Varying an antibody against a DUF4286 family protein

The surface covered by this antibody Fv was one face of a helix, together with neighboring loops and a spot on a strand, on a DUF4286 family protein from Lewinellaceae. It offered hydrophobic side chains bordered by charged ones. No assay lay behind this account: the structures and the binding outcomes were all computed predictions.

Target sequence: MLIYNVTSKIDHRIHAEWLKWMERAYLPAVMETGTVERYQLTRLLGVDETDGPTYALLLTFNSRLVFNIYQEKHLLSNQKAIKDRWGDSVLSFPSMLDVVLKG

Starting antibody: VH: QVQLQQSGPRLVRPSQTLSLTCAISGDSISRKYNFWSWIRQSPSRGLEWLGRTYHLSKWQDDYAVSVKSRITVNPDTSRNQFTLQLNSVTPEDTALYYCARLNLADEDSVNALDYWGQGTLVTVSS VL: QSALTQPASVSGSPGQSITISCTGTSSDVEFLDDASWYQQHPDKAPKVLLYEVSKRPSGVSSRFSGSKSGNTASLTISGLQAEDQADYHCSSFWTNQHYVFGGGTKLTVL

Antibody residues carry the prefix H: or L: for the heavy or light chain, and target residues carry none. Numbering runs sequentially along each chain, without an antibody numbering scheme.

At the start, the antibody lay against R64, L65, V66, I69, E72 and K73 on the helix, and also reached E32, loop residues G34 and N62, and strand residue E37. Each round was compared with the parent sequence, the best design up to that point.

Round 1 changed H to Q at position L:98 in CDR-L3, where the histidine had rested against E72 and hydrogen-bonded to it. The mutation was predicted to be helpful and entered the parent sequence. The glutamine had no lasting contact, but the L:N96 backbone bonded to E72, L:Q97 met I69, and H:Y54 traded I69 for a hydrogen bond to K73. The benefit probably came from these rearrangements.

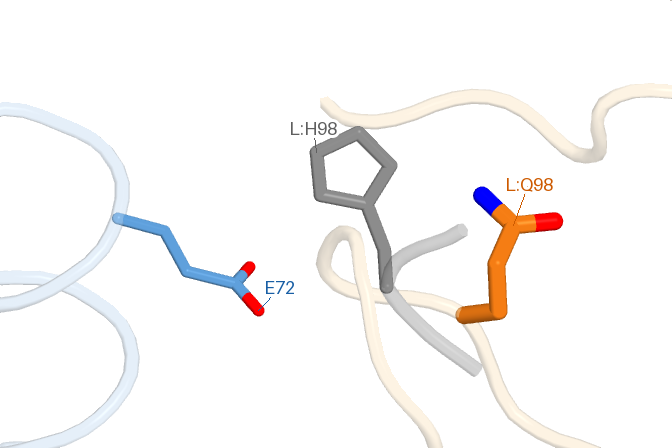
H to Q at position L:98 near E72, with the old side chain gray, the new one orange and the target blue. Dashes in these pictures mark polar contacts in a single prediction; a bond that most other predictions lack is treated as absent in the text.

Round 2 combined T to N at position L:95 with Q to N at position L:97. The threonine had only grazed E72, whereas the glutamine had lain against I69 and hydrogen-bonded to E72 and the N68 backbone. The pair underperformed in silico and was dropped. L:N95 still grazed E72, while L:N97 merely leaned on it, suggesting that the shorter amide could not reach the same partners.

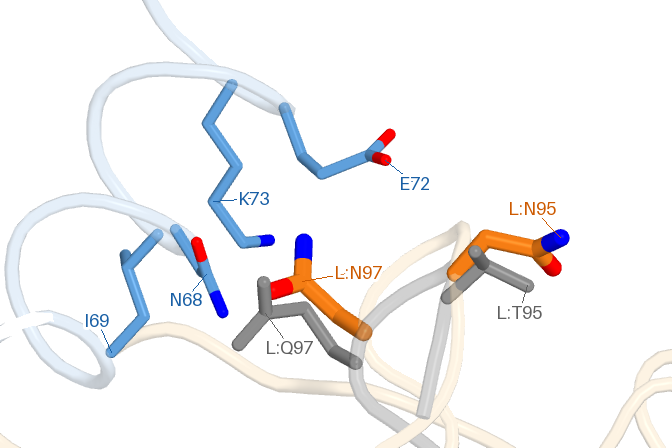
Q to N at position L:97 and T to N at position L:95, with N68, I69, E72 and K73.

Round 3 changed L to Q at position H:56, a CDR-H2 residue nestled against G34. By the model, the variant was far less likely to bind, and it was discarded. No reliable pose emerged to explain why. Glycine leaves the backbone exposed, and leucine may have covered that spot better than a polar amide could.

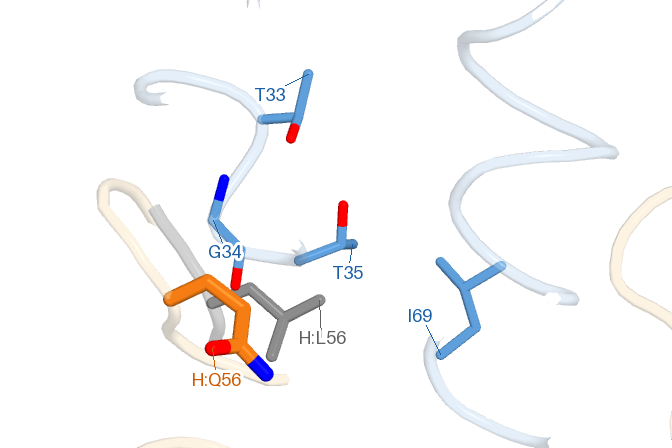
L to Q at position H:56, with T33, G34, T35 and I69.

Round 4 paired Y to P at position H:54 with D to S at position L:33. The tyrosine had hydrogen-bonded to K73, and the aspartate had scarcely reached R64. Together the mutations were expected to hurt greatly, so neither was kept. The antibody could not be placed with confidence. Proline removed the hydroxyl and might have distorted CDR-H2, though its effect was not isolated.

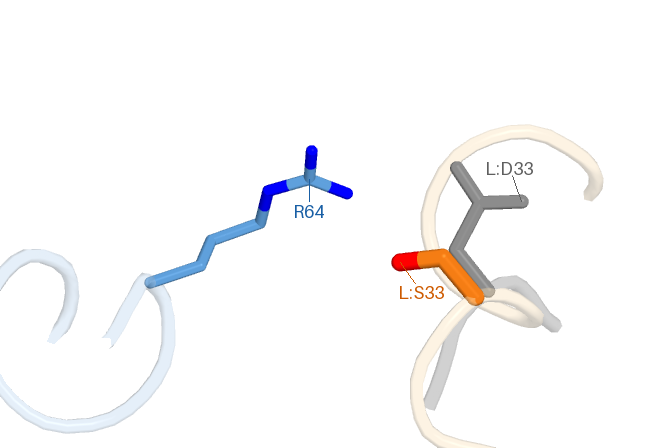
D to S at position L:33 near R64, with the variant laid onto the earlier design's pose.

Round 5 tried L to Y at position H:56 and D to E at position H:106. The leucine had covered G34, while the CDR-H3 aspartate had brushed N62. This combination was predicted to be very harmful, and the parent sequence stayed. Without a trustworthy pose, crowding of the target loop by the tyrosine ring was only a possible explanation.

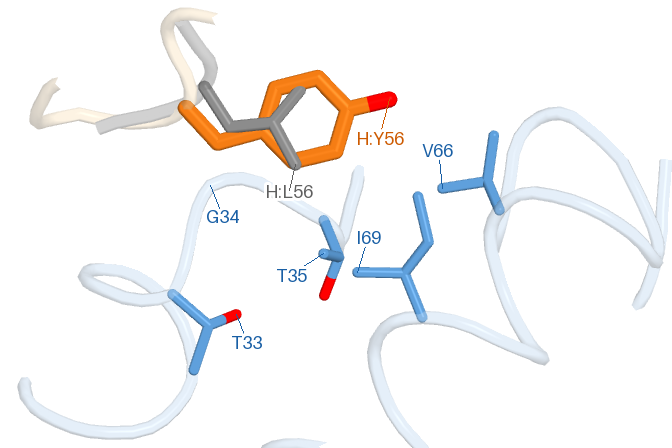
L to Y at position H:56, with T33, G34, T35, V66 and I69.

Round 6 changed E to D at position H:107, shortening a CDR-H3 side chain that had formed a salt bridge with K102. The mutation was predicted to be harmless but offered no clear gain, so glutamate remained. The aspartate lost the bridge and just skimmed M1. Exposed salt bridges compete with water, and this one apparently contributed little.

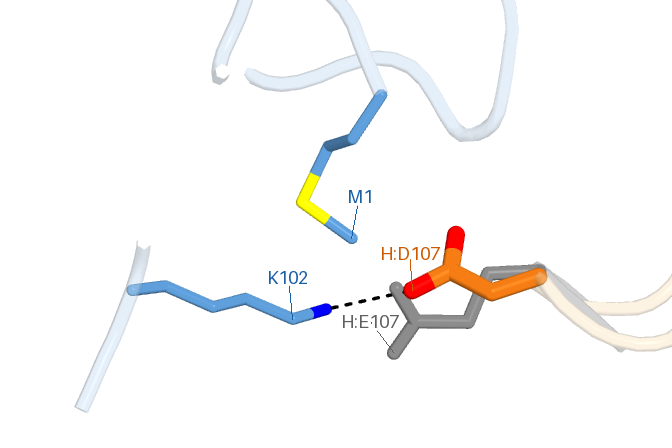
E to D at position H:107, with M1 and K102.

Round 7 changed Q to Y at position L:97, where glutamine had engaged N68, I69 and E72. The variant underperformed badly in silico and was set aside. Its placement on the target was uncertain, but a large, rigid ring plausibly did not fit so close to the helix.

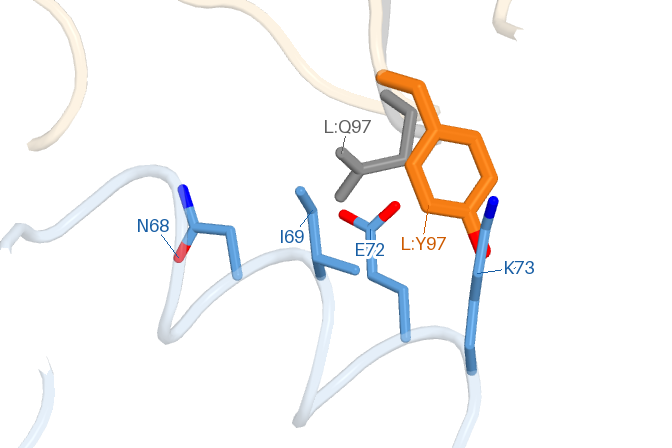
Q to Y at position L:97, with N68, I69, E72 and K73.

Round 8 changed F to I at position L:93, whose ring had rested on L65. The mutation was expected to hurt and was not retained. Isoleucine touched both R64 and L65, yet H:Y33 lost its packing against E37 and N62. The branched side chain may have shifted the antibody, gaining contact locally at a cost elsewhere.

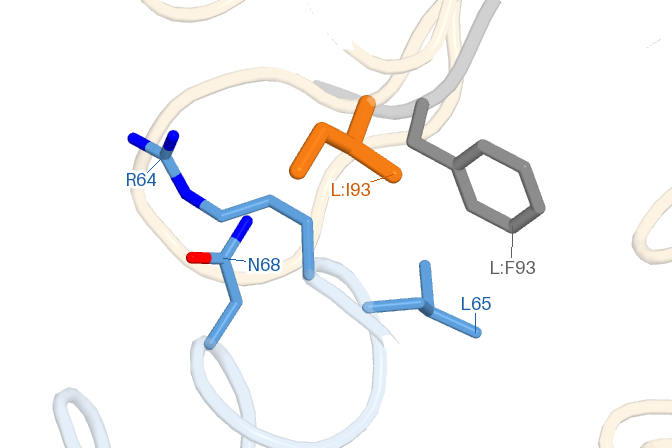
F to I at position L:93, with R64, L65 and N68.

Round 9 combined L to V at position H:104 with Q to V at position L:97. The leucine had lain against L65 and V66, and the glutamine against I69, with hydrogen bonds to N68 and E72. The variant outperformed the parent sequence in silico and replaced it. H:V104 touched S63 and bonded through its backbone to N62, while L:V97 fitted against N68, I69 and E72. H:F35 now reached L65 and V66, and H:R52 reached L65. The compact valines perhaps let the helix settle closer, though neither could be credited alone.

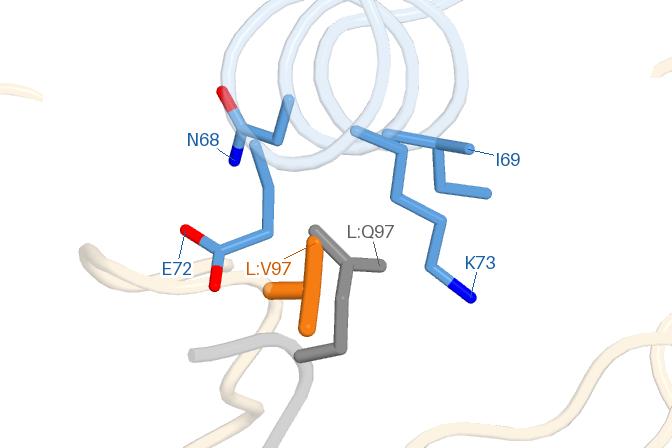
Q to V at position L:97, with N68, I69, E72 and K73.

Round 10 introduced Q to D at position H:60 and F to D at position L:93. The glutamine had hardly touched K73 and H74 of the target, and the phenylalanine had pressed on R64 and L65. By the model, this variant was more likely to bind, and both mutations were carried forward. H:D60 formed a salt bridge with K73, while L:D93 kept contact with L65. The new charge pair was a plausible source of the gain, although an acid near R64 might also have contributed.

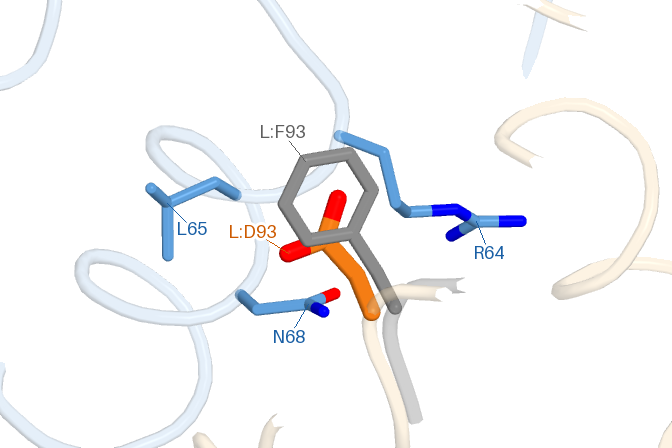
F to D at position L:93, with R64, L65 and N68.

Round 11 paired L to P at position H:56 with V to I at position L:97. The leucine had by then spanned G34 and I69, and the valine N68, I69 and E72. Predicted to be strongly harmful, the pair was dropped. Proline retained only G34, neighboring H:S57 lost its bond to the T33 backbone, and isoleucine exchanged N68 for K73. A bent CDR-H2 or extra bulk against the helix could have been responsible.

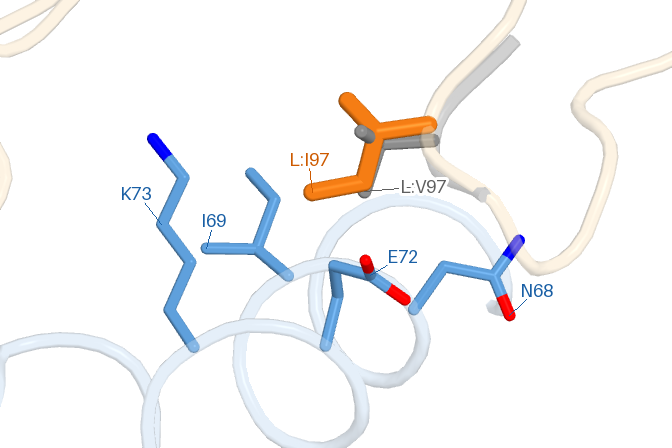
V to I at position L:97, with N68, I69, E72 and K73.

Round 12 made the changes D to K at position L:34 and N to D at position L:96. The aspartate had sat against R64, and the asparagine at the fringe of E72. These mutations were expected to hurt, leaving the parent sequence unchanged. L:K34 still touched R64, L:D96 lay close to E72, and some heavy-chain contacts disappeared. Each mutation brought like charges together, so repulsion was a likely cause.

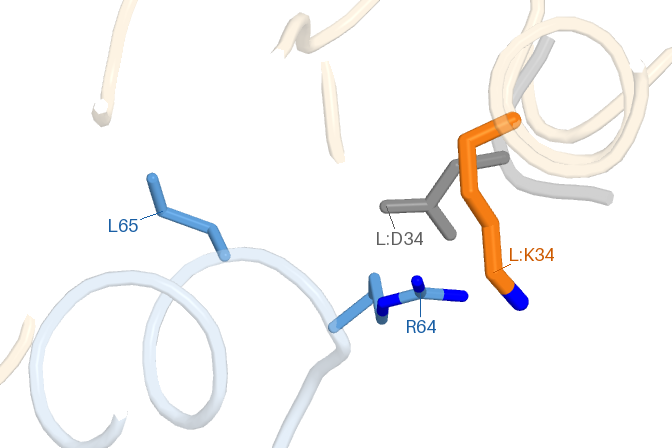
D to K at position L:34, with R64 and L65.

Round 13 combined Y to G at position H:33 with N to R at position H:111. The CDR-H1 tyrosine had hydrogen-bonded to E37 and covered N62 and V66, while the asparagine had grazed S63. The variant was much less likely to bind, by the model, and was not kept. Glycine held no stable contact. Arginine bonded to the N62 backbone, but H:V104 and H:A105 lost their bonds to that residue. Both the missing ring and a disturbed CDR-H3 may have mattered.

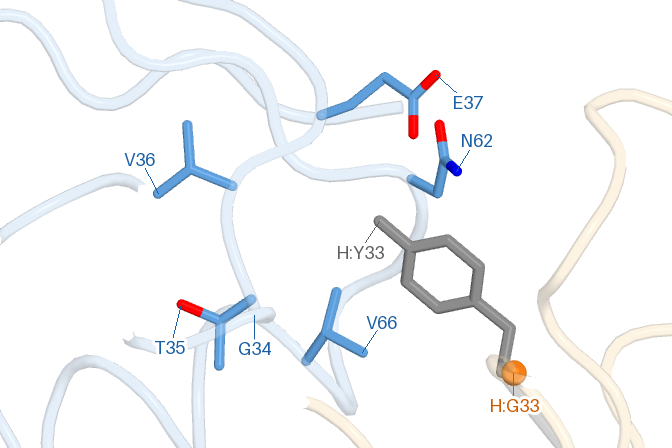
Y to G at position H:33, with G34, T35, V36, E37, N62 and V66.

Round 14 joined L to Y at position H:56 with D to Q at position L:93. The leucine had contacted G34 and I69, and the aspartate L65. In silico the pair underperformed by a wide margin and was discarded. Tyrosine lay on G34 and T35 without reaching I69, and glutamine added a bond to the L65 backbone. H:F35 lost L65 and V66, hinting that the helix sat less well despite new CDR-H3 contacts there.

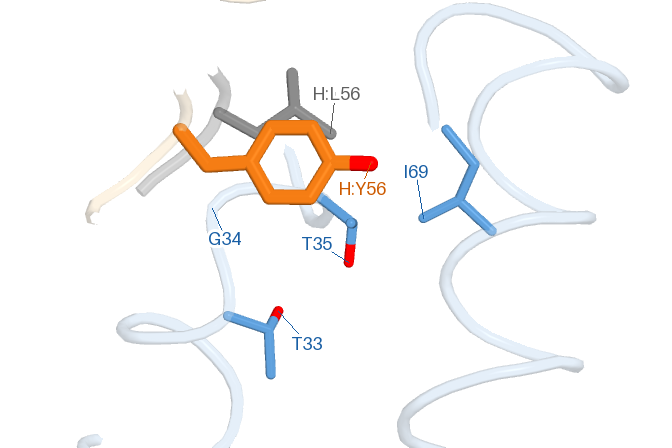
L to Y at position H:56, with T33, G34, T35 and I69.

Round 15 tried Y to W at position H:54 and E to Q at position L:30. The tyrosine had touched I69 and hydrogen-bonded to K73, while the glutamate had formed a salt bridge with R64. The mutations were expected to hurt severely, and neither was adopted. Tryptophan lay against I69 and K73 without the hydrogen bond, and glutamine barely reached R64. Losing polar partners for both basic residues probably contributed.

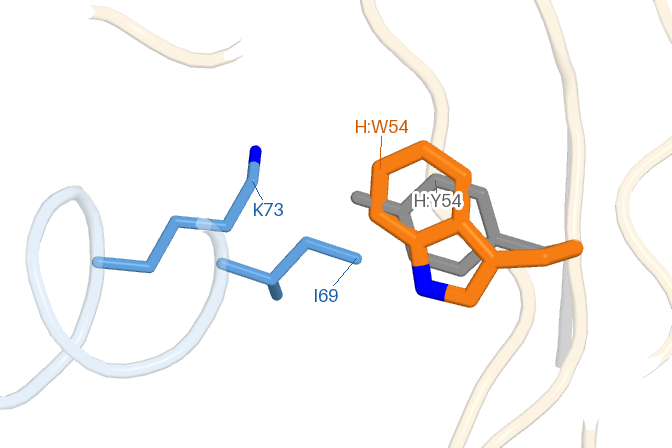
Y to W at position H:54, with I69 and K73.

Round 16 paired N to Y at position H:111, which had lightly touched S63, with D to G at position L:93, which had rested on L65. The combination was predicted to be harmful and was set aside. Tyrosine settled against S63, but glycine nearly lost L65, L:D34 left R64, and the L:W94 backbone no longer bonded to N68. Glycine may have loosened CDR-L3, though the tyrosine could have shared the blame.

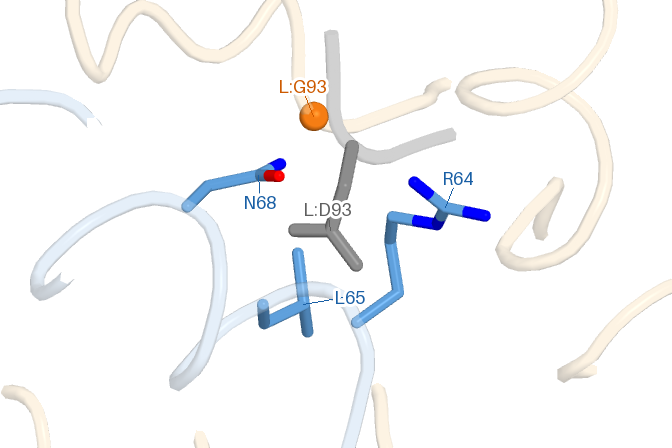
D to G at position L:93, with R64, L65 and N68.

Round 17 combined K to N at position H:32 with V to Q at position H:104. The lysine had hydrogen-bonded to the G34 backbone, and the valine had contacted N62 and S63. By the model, binding became far less likely, so the parent sequence stood. Glutamine kept the backbone bond to N62 and added a bond to S63, but asparagine had no steady partner and H:Y33 lost its bond to E37. The disruption of CDR-H1 seemed to outweigh the added bond.

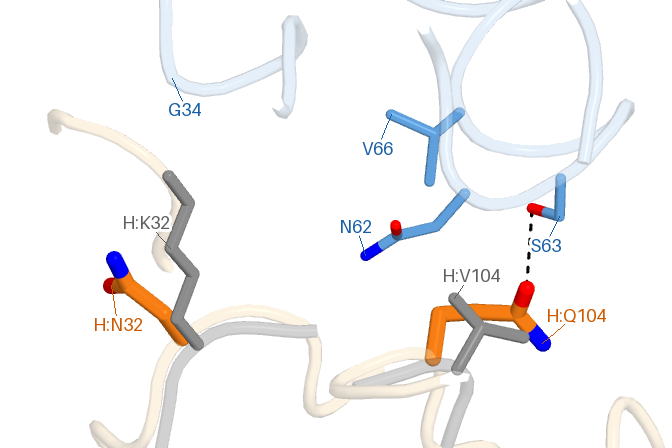
V to Q at position H:104 and K to N at position H:32, with G34, N62, S63 and V66.

The best design was the one from round 10, carrying H:D60, H:V104, L:D93, L:V97 and L:Q98. It far outperformed the starting antibody in silico, and its interface was predicted with confidence.

Final antibody: VH: QVQLQQSGPRLVRPSQTLSLTCAISGDSISRKYNFWSWIRQSPSRGLEWLGRTYHLSKWDDDYAVSVKSRITVNPDTSRNQFTLQLNSVTPEDTALYYCARLNVADEDSVNALDYWGQGTLVTVSS VL: QSALTQPASVSGSPGQSITISCTGTSSDVEFLDDASWYQQHPDKAPKVLLYEVSKRPSGVSSRFSGSKSGNTASLTISGLQAEDQADYHCSSDWTNVQYVFGGGTKLTVL

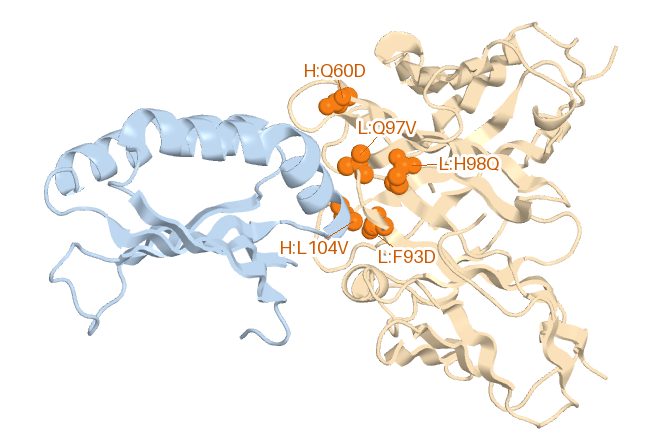
The final complex, with the target pale blue, the antibody pale orange and the side chains that differ from the start as orange spheres.

Overall, the predictions favored close packing over L65, V66 and I69, supplied by aromatic H:Y33, H:F35 and H:Y54 and aliphatic H:L56 and L:V97, with compact H:V104 beside N62 and S63. Around that center they favored matching polar groups: H:K32 for the G34 backbone, the tyrosine hydroxyls for E37 and K73, acidic H:D60 and H:D62 for K73, and acidic L:E30 and L:D34 for R64. Glutamine was preferred to histidine at L:98, while either acid served at H:107.

The predictions argued against replacing leucine at H:56, placing tyrosine at L:97 or using isoleucine at L:93. With less certainty, because those mutations came in pairs, they also argued against like charges beside R64 and E72, glycine or proline at contact positions, and giving up the polar bonds made by H:K32, H:Y33, H:Y54 and L:E30.